An isoleucine at the head of a helix, flanked by aspartates and lying beside an open strand edge, marked the binding site on a RusA family crossover junction endodeoxyribonuclease from Lactobacillales. A 67-residue minibinder was varied against it. All structures and binding changes were computed, not measured, and reflected how a prediction judged each variant's interface.

The target sequence was: MKYVFDIMPVPQGRPRFARRGKFTQTYDPPKSKKFKGELAELAREQLTERPFYAGKHVPIEVHLRFYIPLLKSFNKTKRDMALNGYLRPPTRPDIDNYLKGTLDGLNGIFWEDDGQIVEIQAGKHYSDNPRIEMEIKEIGYE

The starting binder was: EAEIISSDRFRATVYQNGEESVEEIDRERIEDMGLDPFLKDDGPFALTLYLDPDGNITSLRVRRLPQ

A model of the two together, with the target as the first chain:
Amino acid sequence: MKYVFDIMPVPQGRPRFARRGKFTQTYDPPKSKKFKGELAELAREQLTERPFYAGKHVPIEVHLRFYIPLLKSFNKTKRDMALNGYLRPPTRPDIDNYLKGTLDGLNGIFWEDDGQIVEIQAGKHYSDNPRIEMEIKEIGYE
Amino acid sequence: EAEIISSDRFRATVYQNGEESVEEIDRERIEDMGLDPFLKDDGPFALTLYLDPDGNITSLRVRRLPQ
Repeated sequence: MKYVFDIMPVPQGRPRFARRGKFTQTYDPPKSKKFKGELAELAREQLTERPFYAGKHVPIEVHLRFYIPLLKSFNKTKRDMALNGYLRPPTRPDIDNYLKGTLDGLNGIFWEDDGQIVEIQAGKHYSDNPRIEMEIKEIGYE
Repeated sequence: EAEIISSDRFRATVYQNGEESVEEIDRERIEDMGLDPFLKDDGPFALTLYLDPDGNITSLRVRRLPQ
């Protein structure tokens, strides 16, 4: 099953830990928190038209593609290379930052428990149409 | 592929510039990647990272392995 989320991908920044006083706490930056909420809303809307839910113990594969906008500083050559896939987004944040925030935002919407996920593939790409694409399937059915 | 070396160290297959290598990754790094679900049951898993020439991760694949 394939889904397209018309949302700007937002990397979860580096909020690994923020120290306040005598203890360490973690929290999402405001952009990441808003992104997760908006992604969850888009996901629930998509499920109305294309139902999918992997129930408890059903193993699933998830393939994610993050389409990132081109930089305004790109000249024509860099734009062409980016759109043809020869130039990948080379700067931080890495794919893992996009992956973490997206999985957090989708958890419990398409599947009951993230422990059901037996395979993830994820990549980032340049595009004139920033978005997140997801393919999801249950393992054992063809 | 990621292998369990100890409770807090793992091996990942890394592709960069068309070359394959193996790098060790600690548990904290796996958790920072958002791959906690693969740590829950101590089962084996494979982790593959694809790097650009500057060392940034452009794509990844993680897969649970049979016992």

The binder's last strand paired with the target's edge, T58, L60, V62 and R64 forming backbone hydrogen bonds to target K124, A122, I120 and V118. Binder I57 and L60 lay against that isoleucine, I95, while F38 covered target I117, V118 and I120. Each design was made from the best so far, its parent. Replacements were always in the binder, and residues numbered above 67 belonged to the target.

Introducing F38D and R63K greatly decreased the predicted affinity. No reliable complex emerged, but the first replacement put a carboxylate where an aromatic ring had covered hydrophobic target residues. The cost of burying charge seemed a likelier cause than the conservative exchange beside target E119.

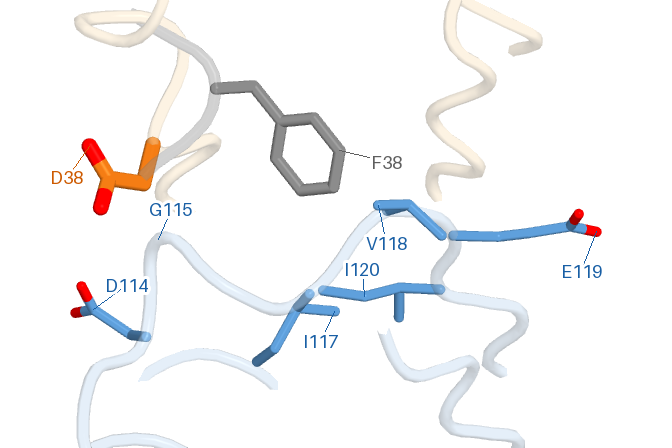
F38D is laid onto the parent's pose near target I117, V118 and I120, with the old side chain gray, the new one orange and target residues blue. In every panel, a dashed line is a polar contact in that particular model; only those that persist from model to model count as bonds in the text.

With E28I, M33L, D52T and I57A in place, modelled binding was far worse than the parent's, and the binder's position was uncertain. Isoleucine could not keep E28's salt bridge to target R16, and alanine offered target I95 much less surface, so either loss may have contributed.

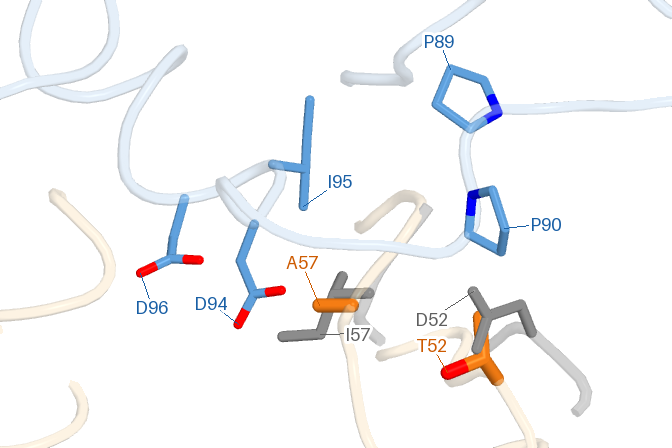
I57A and D52T are shown with target P90, D94 and I95.

The predicted effect of E28N, L60D, R61E and R64Y on binding was strongly unfavorable. No dependable pose was found. Plausibly, aspartate was ill suited to L60's hydrophobic seat among target I95, L99 and A122, while glutamate turned R61's attraction to target E119 into repulsion.

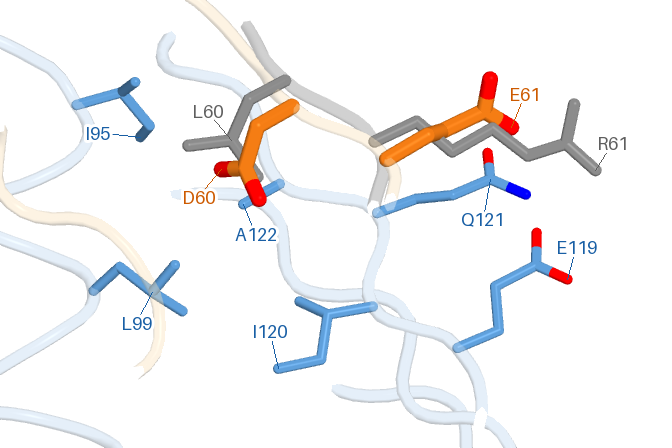
L60D and R61E are laid onto the parent's pose beside target I95, L99 and E119.

The K40R and T58E variant was predicted to bind more strongly, and became the parent. R40 preserved the salt bridges to target D113 and D114. E58 kept the backbone bond to target K124 and added a salt bridge to R88, a possible source of the gain, although neither replacement was tested alone.

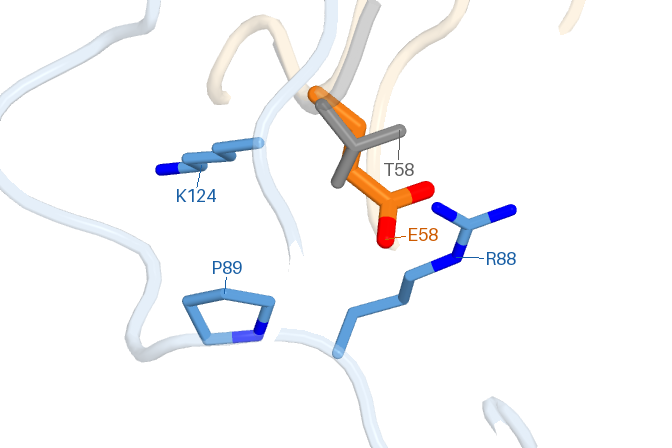
T58E is shown with target R88, P89 and K124.

Introducing G34W, R40N, I57Q and R61H sharply lowered the computed affinity. W34 found new contacts at target Q12, N97 and K100, but these apparently could not repay the losses. N40 left the target's acidic pair, Q57 rested on D94 instead of I95, and H61 held E119 by a hydrogen bond in place of a salt bridge.

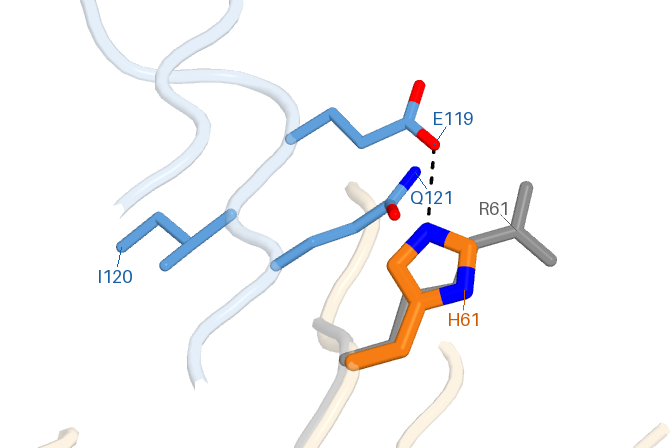
R61H is shown with target E119, I120 and Q121.

With M33I, R40Y, D52S and S59F, the target was predicted to be engaged less well. I33 still touched target D96, and F59 gained packing against Q121 and A122. Tyrosine, however, gave up R40's salt bridges, which suggested that positive charge mattered there.

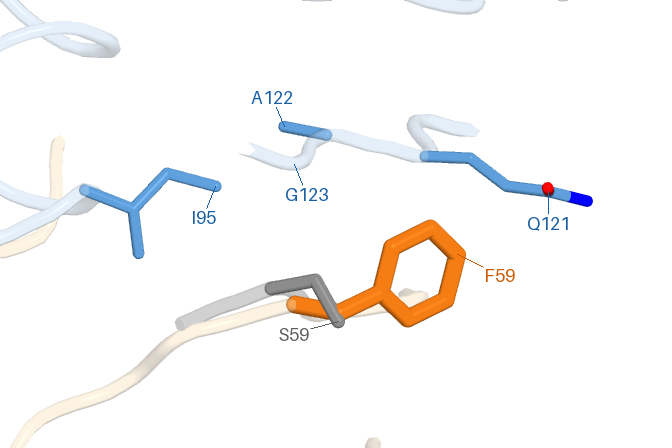
S59F is shown with target Q121 and A122.

For P37R, N56Q, R61N and V62M, the computed effect on binding was unfavorable. R37 formed salt bridges to target D104 and D114, but R40 lost D114, as though the arginines competed. N61 gave up the charge pairing with target E119, while Q56 hydrogen-bonded to R92 and M62 retained I120.

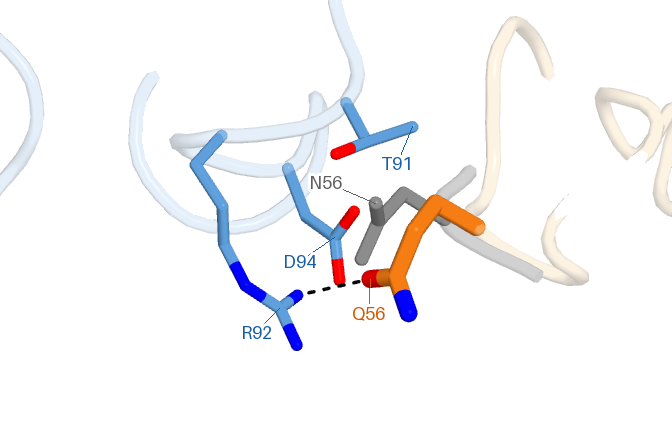
N56Q is shown with target T91, R92 and D94.

The design carrying L35P, R40E, N56D and R63L was expected to bind far less strongly, and could not be placed with confidence. Repulsion was a reasonable inference, since E40 would have faced target D113 and D114, and D56 target D94. Proline may also have disturbed the binder's second helix.

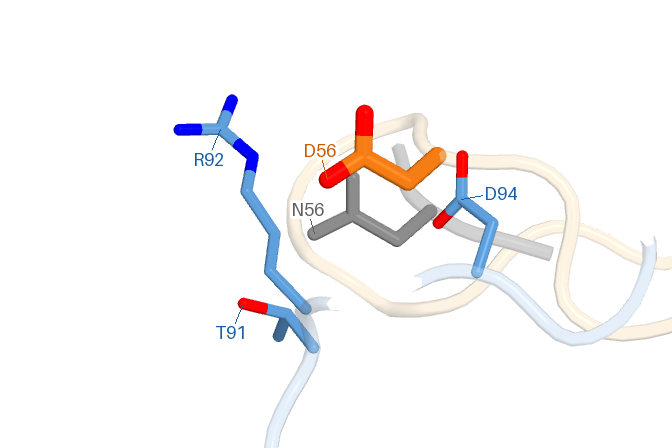
N56D is laid onto the parent's pose beside target T91, R92 and D94.

Introducing T13P, E23G, N56H and R64K increased the predicted affinity, and all were carried forward. H56 exchanged hydrogen bonding to target T91 for a bond to D94, while lying against both. K64 kept its bonds to the backbone of target G115 and V118 but released I117; P13 and G23 made no lasting target contact. The histidine offered a plausible but unproven explanation, and the gain came even though binder D36 now sat near the like-charged target D114.

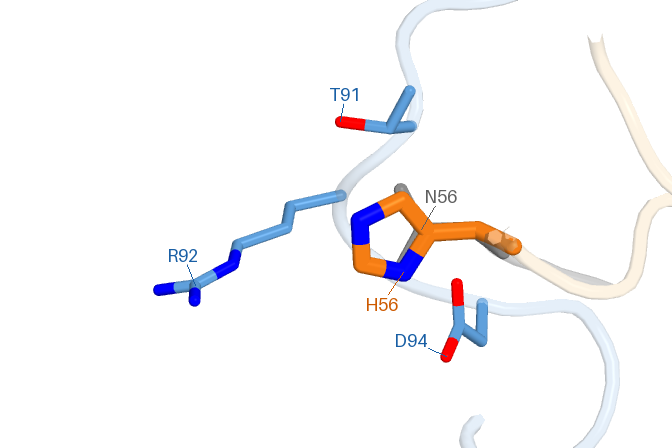
N56H is shown with target T91, R92 and D94.

With D32F, M33Q, G34D and H56F in place, predicted engagement fell far below the parent's, leaving no trustworthy pose. Phenylalanine could not supply H56's hydrogen bond to target D94. The other replacements may have unsettled the helix end, where M33 had met target D96 and K100.

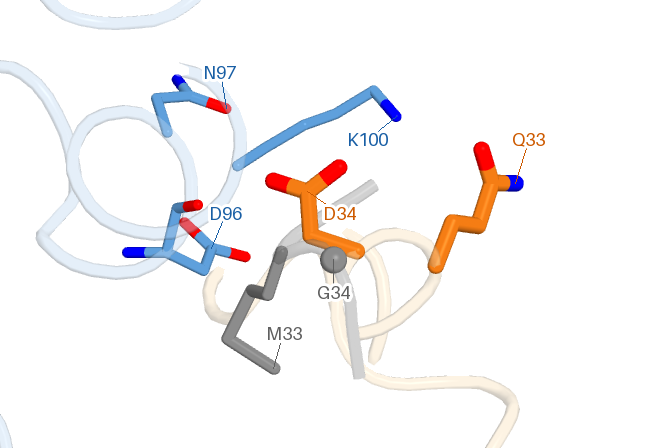
G34D and M33Q are shown with target D96, N97 and K100.

The modelled effect of I4Q, S6D, D36A and L39V on binding was favorable, making this design the parent. None of the new residues touched the target steadily, but alanine removed the negative charge near target D114, perhaps relieving repulsion. E58's salt bridge to target R88 disappeared, so that pairing seemed dispensable.

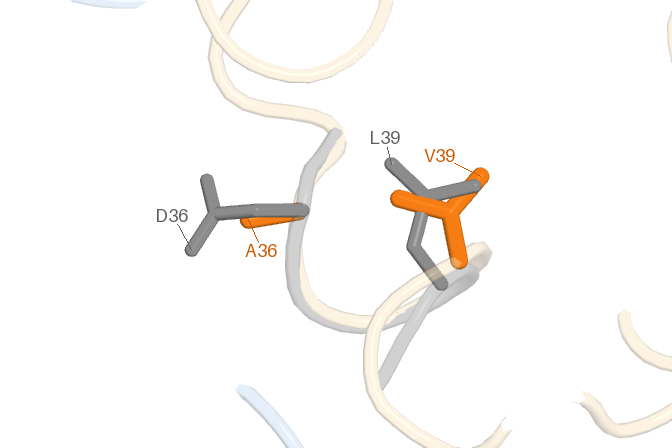
D36A and L39V are shown, with no target residue near enough to draw.

The E31Q, D54E, R61I and K64W variant was predicted to bind much more weakly. I61 lost the salt bridge to target E119, and W64 kept its strand pairing but lost the bond to target G115. F38 also slipped from target I117 and E119. Together these losses probably outweighed E54's new contact with target T91.

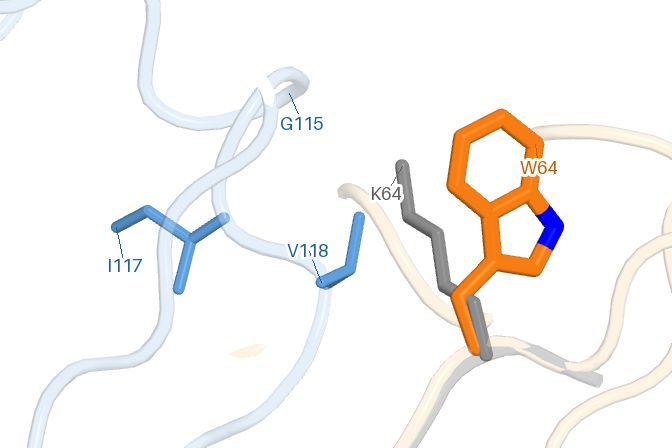
K64W is shown with target G115, I117 and V118.

Introducing G34Y, E58D, L60I and V62I greatly reduced the modelled affinity. Without a credible complex, contacts could not explain the result. Isoleucines at 60 and 62 kept the strand hydrophobic but may have fitted target L99 and I120 poorly, or the loop may have needed its glycine.

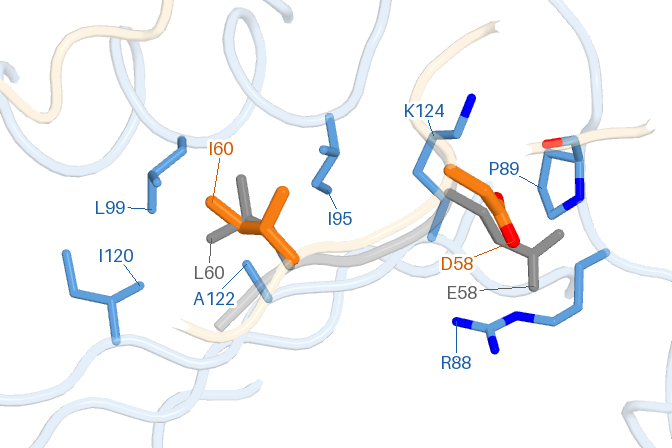
L60I and E58D are shown with target L99, A122 and K124.

With L35R, F38L, E58L and L60V, computed engagement was far worse, and the binding geometry was unresolved. Arginine brought charge to a position that had rested against target L99. Smaller side chains at 38 and 60 probably left the adjoining hydrophobic surface less well covered.

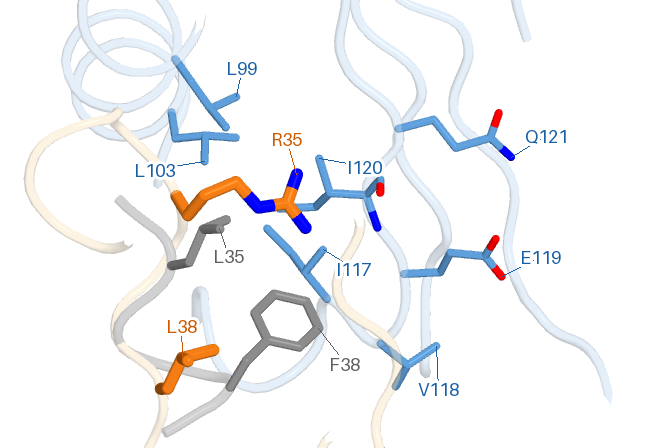
F38L and L35R are laid onto the parent's pose near target L99, I117 and I120.

The predicted effect of P37S, D52E, I57M and K64L was strongly unfavorable. M57 still touched target I95 but lost its backbone hydrogen bond, and L64 lost the bond to target G115. S37 stayed against target D114 and E52 reached P90 and T91, so added packing seemed a poor substitute for those bonds.

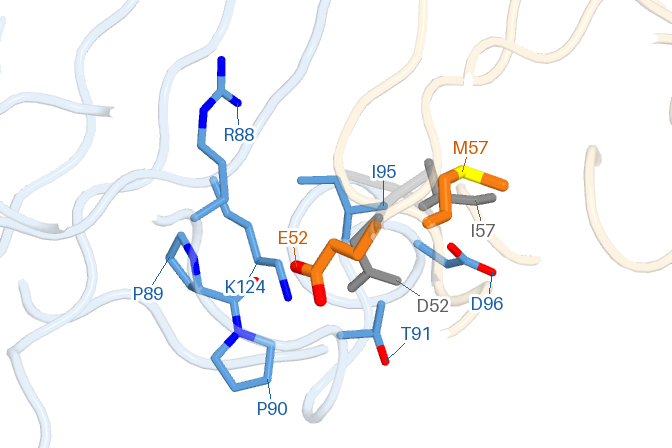
I57M and D52E are shown with target P90, T91 and I95.

The design with F38I, H56V, L60P and K64E was expected to bind far less strongly, and yielded no convincing arrangement. Proline lacked the amide hydrogen used in strand pairing, a likely problem opposite target A122. The other replacements removed F38's ring, H56's hydrogen-bonding group and K64's positive charge.

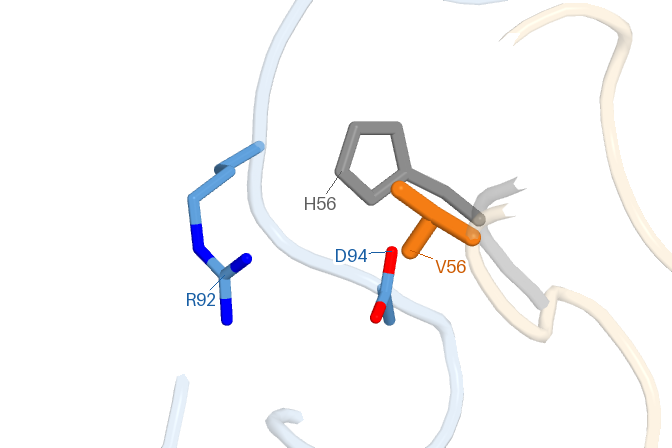
H56V is laid onto the parent's pose beside target R92 and D94.

Introducing M33G, R40Y, S59D and R63M steeply decreased the predicted affinity. The pose was doubtful, so causes could only be inferred. Glycine removed the side chain that had lain against target D96 and may have loosened its helix, while tyrosine could not form R40's salt bridge to target D114.

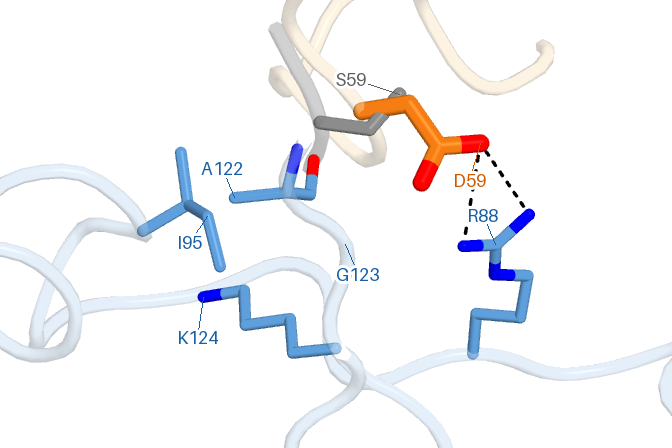
S59D is shown with target I95, A122 and G123.

With R40M and K64I in place, the target was engaged less well in the prediction than by the parent. M40 lost target D114, and I64 lost G115 while remaining paired with V118. The return of E58's salt bridge to target R88 apparently did not make up for removing both basic side chains.

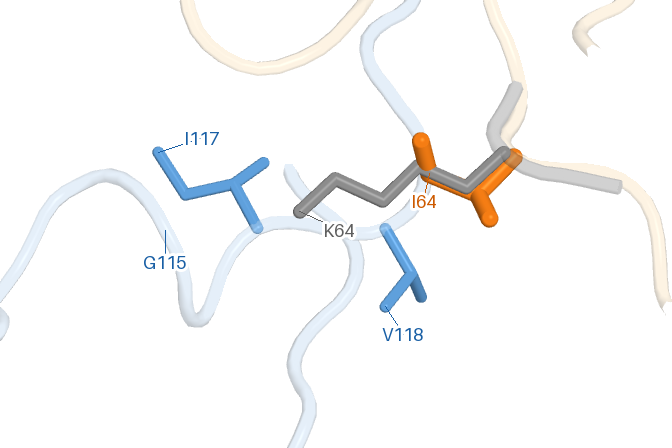
K64I is shown with target G115, I117 and V118.

The best design overall combined I4Q, S6D, T13P, E23G, D36A, L39V, K40R, N56H, T58E and R64K. It had a confidently modelled interface and was predicted to bind far better than the starting binder.

Its sequence was: EAEQIDSDRFRAPVYQNGEESVGEIDRERIEDMGLAPFVRDDGPFALTLYLDPDGHIESLRVRKLPQ

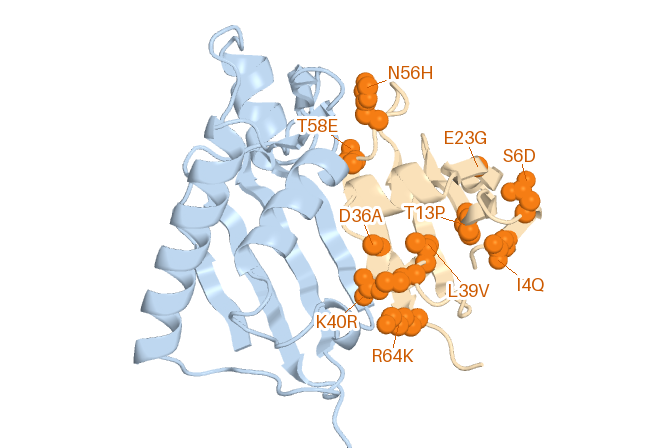
The final complex is shown with the target pale blue, the binder pale orange and side chains that differ from the start as orange spheres.

Because replacements always came in groups, the preferences at single positions remained inferences. The predictions favored an unbroken binder strand paired with target V118 to K124, supported by hydrophobic side chains of the original shapes: aromatic F38 over target I117 to I120, I57 on I95, L60 on L99 and A122, and V62 on I120. Around this core they favored a basic residue at binder position 40 for target D114, arginines at 61 and 63 beside E119, histidine at 56 for D94, and lysine or arginine at 64 to reach the backbone of G115. They disfavored designs that charged, shrank or reshaped the hydrophobic core, put proline in the pairing strand, set acidic residues beside the target's carboxylates, or traded those basic side chains for hydrophobic bulk.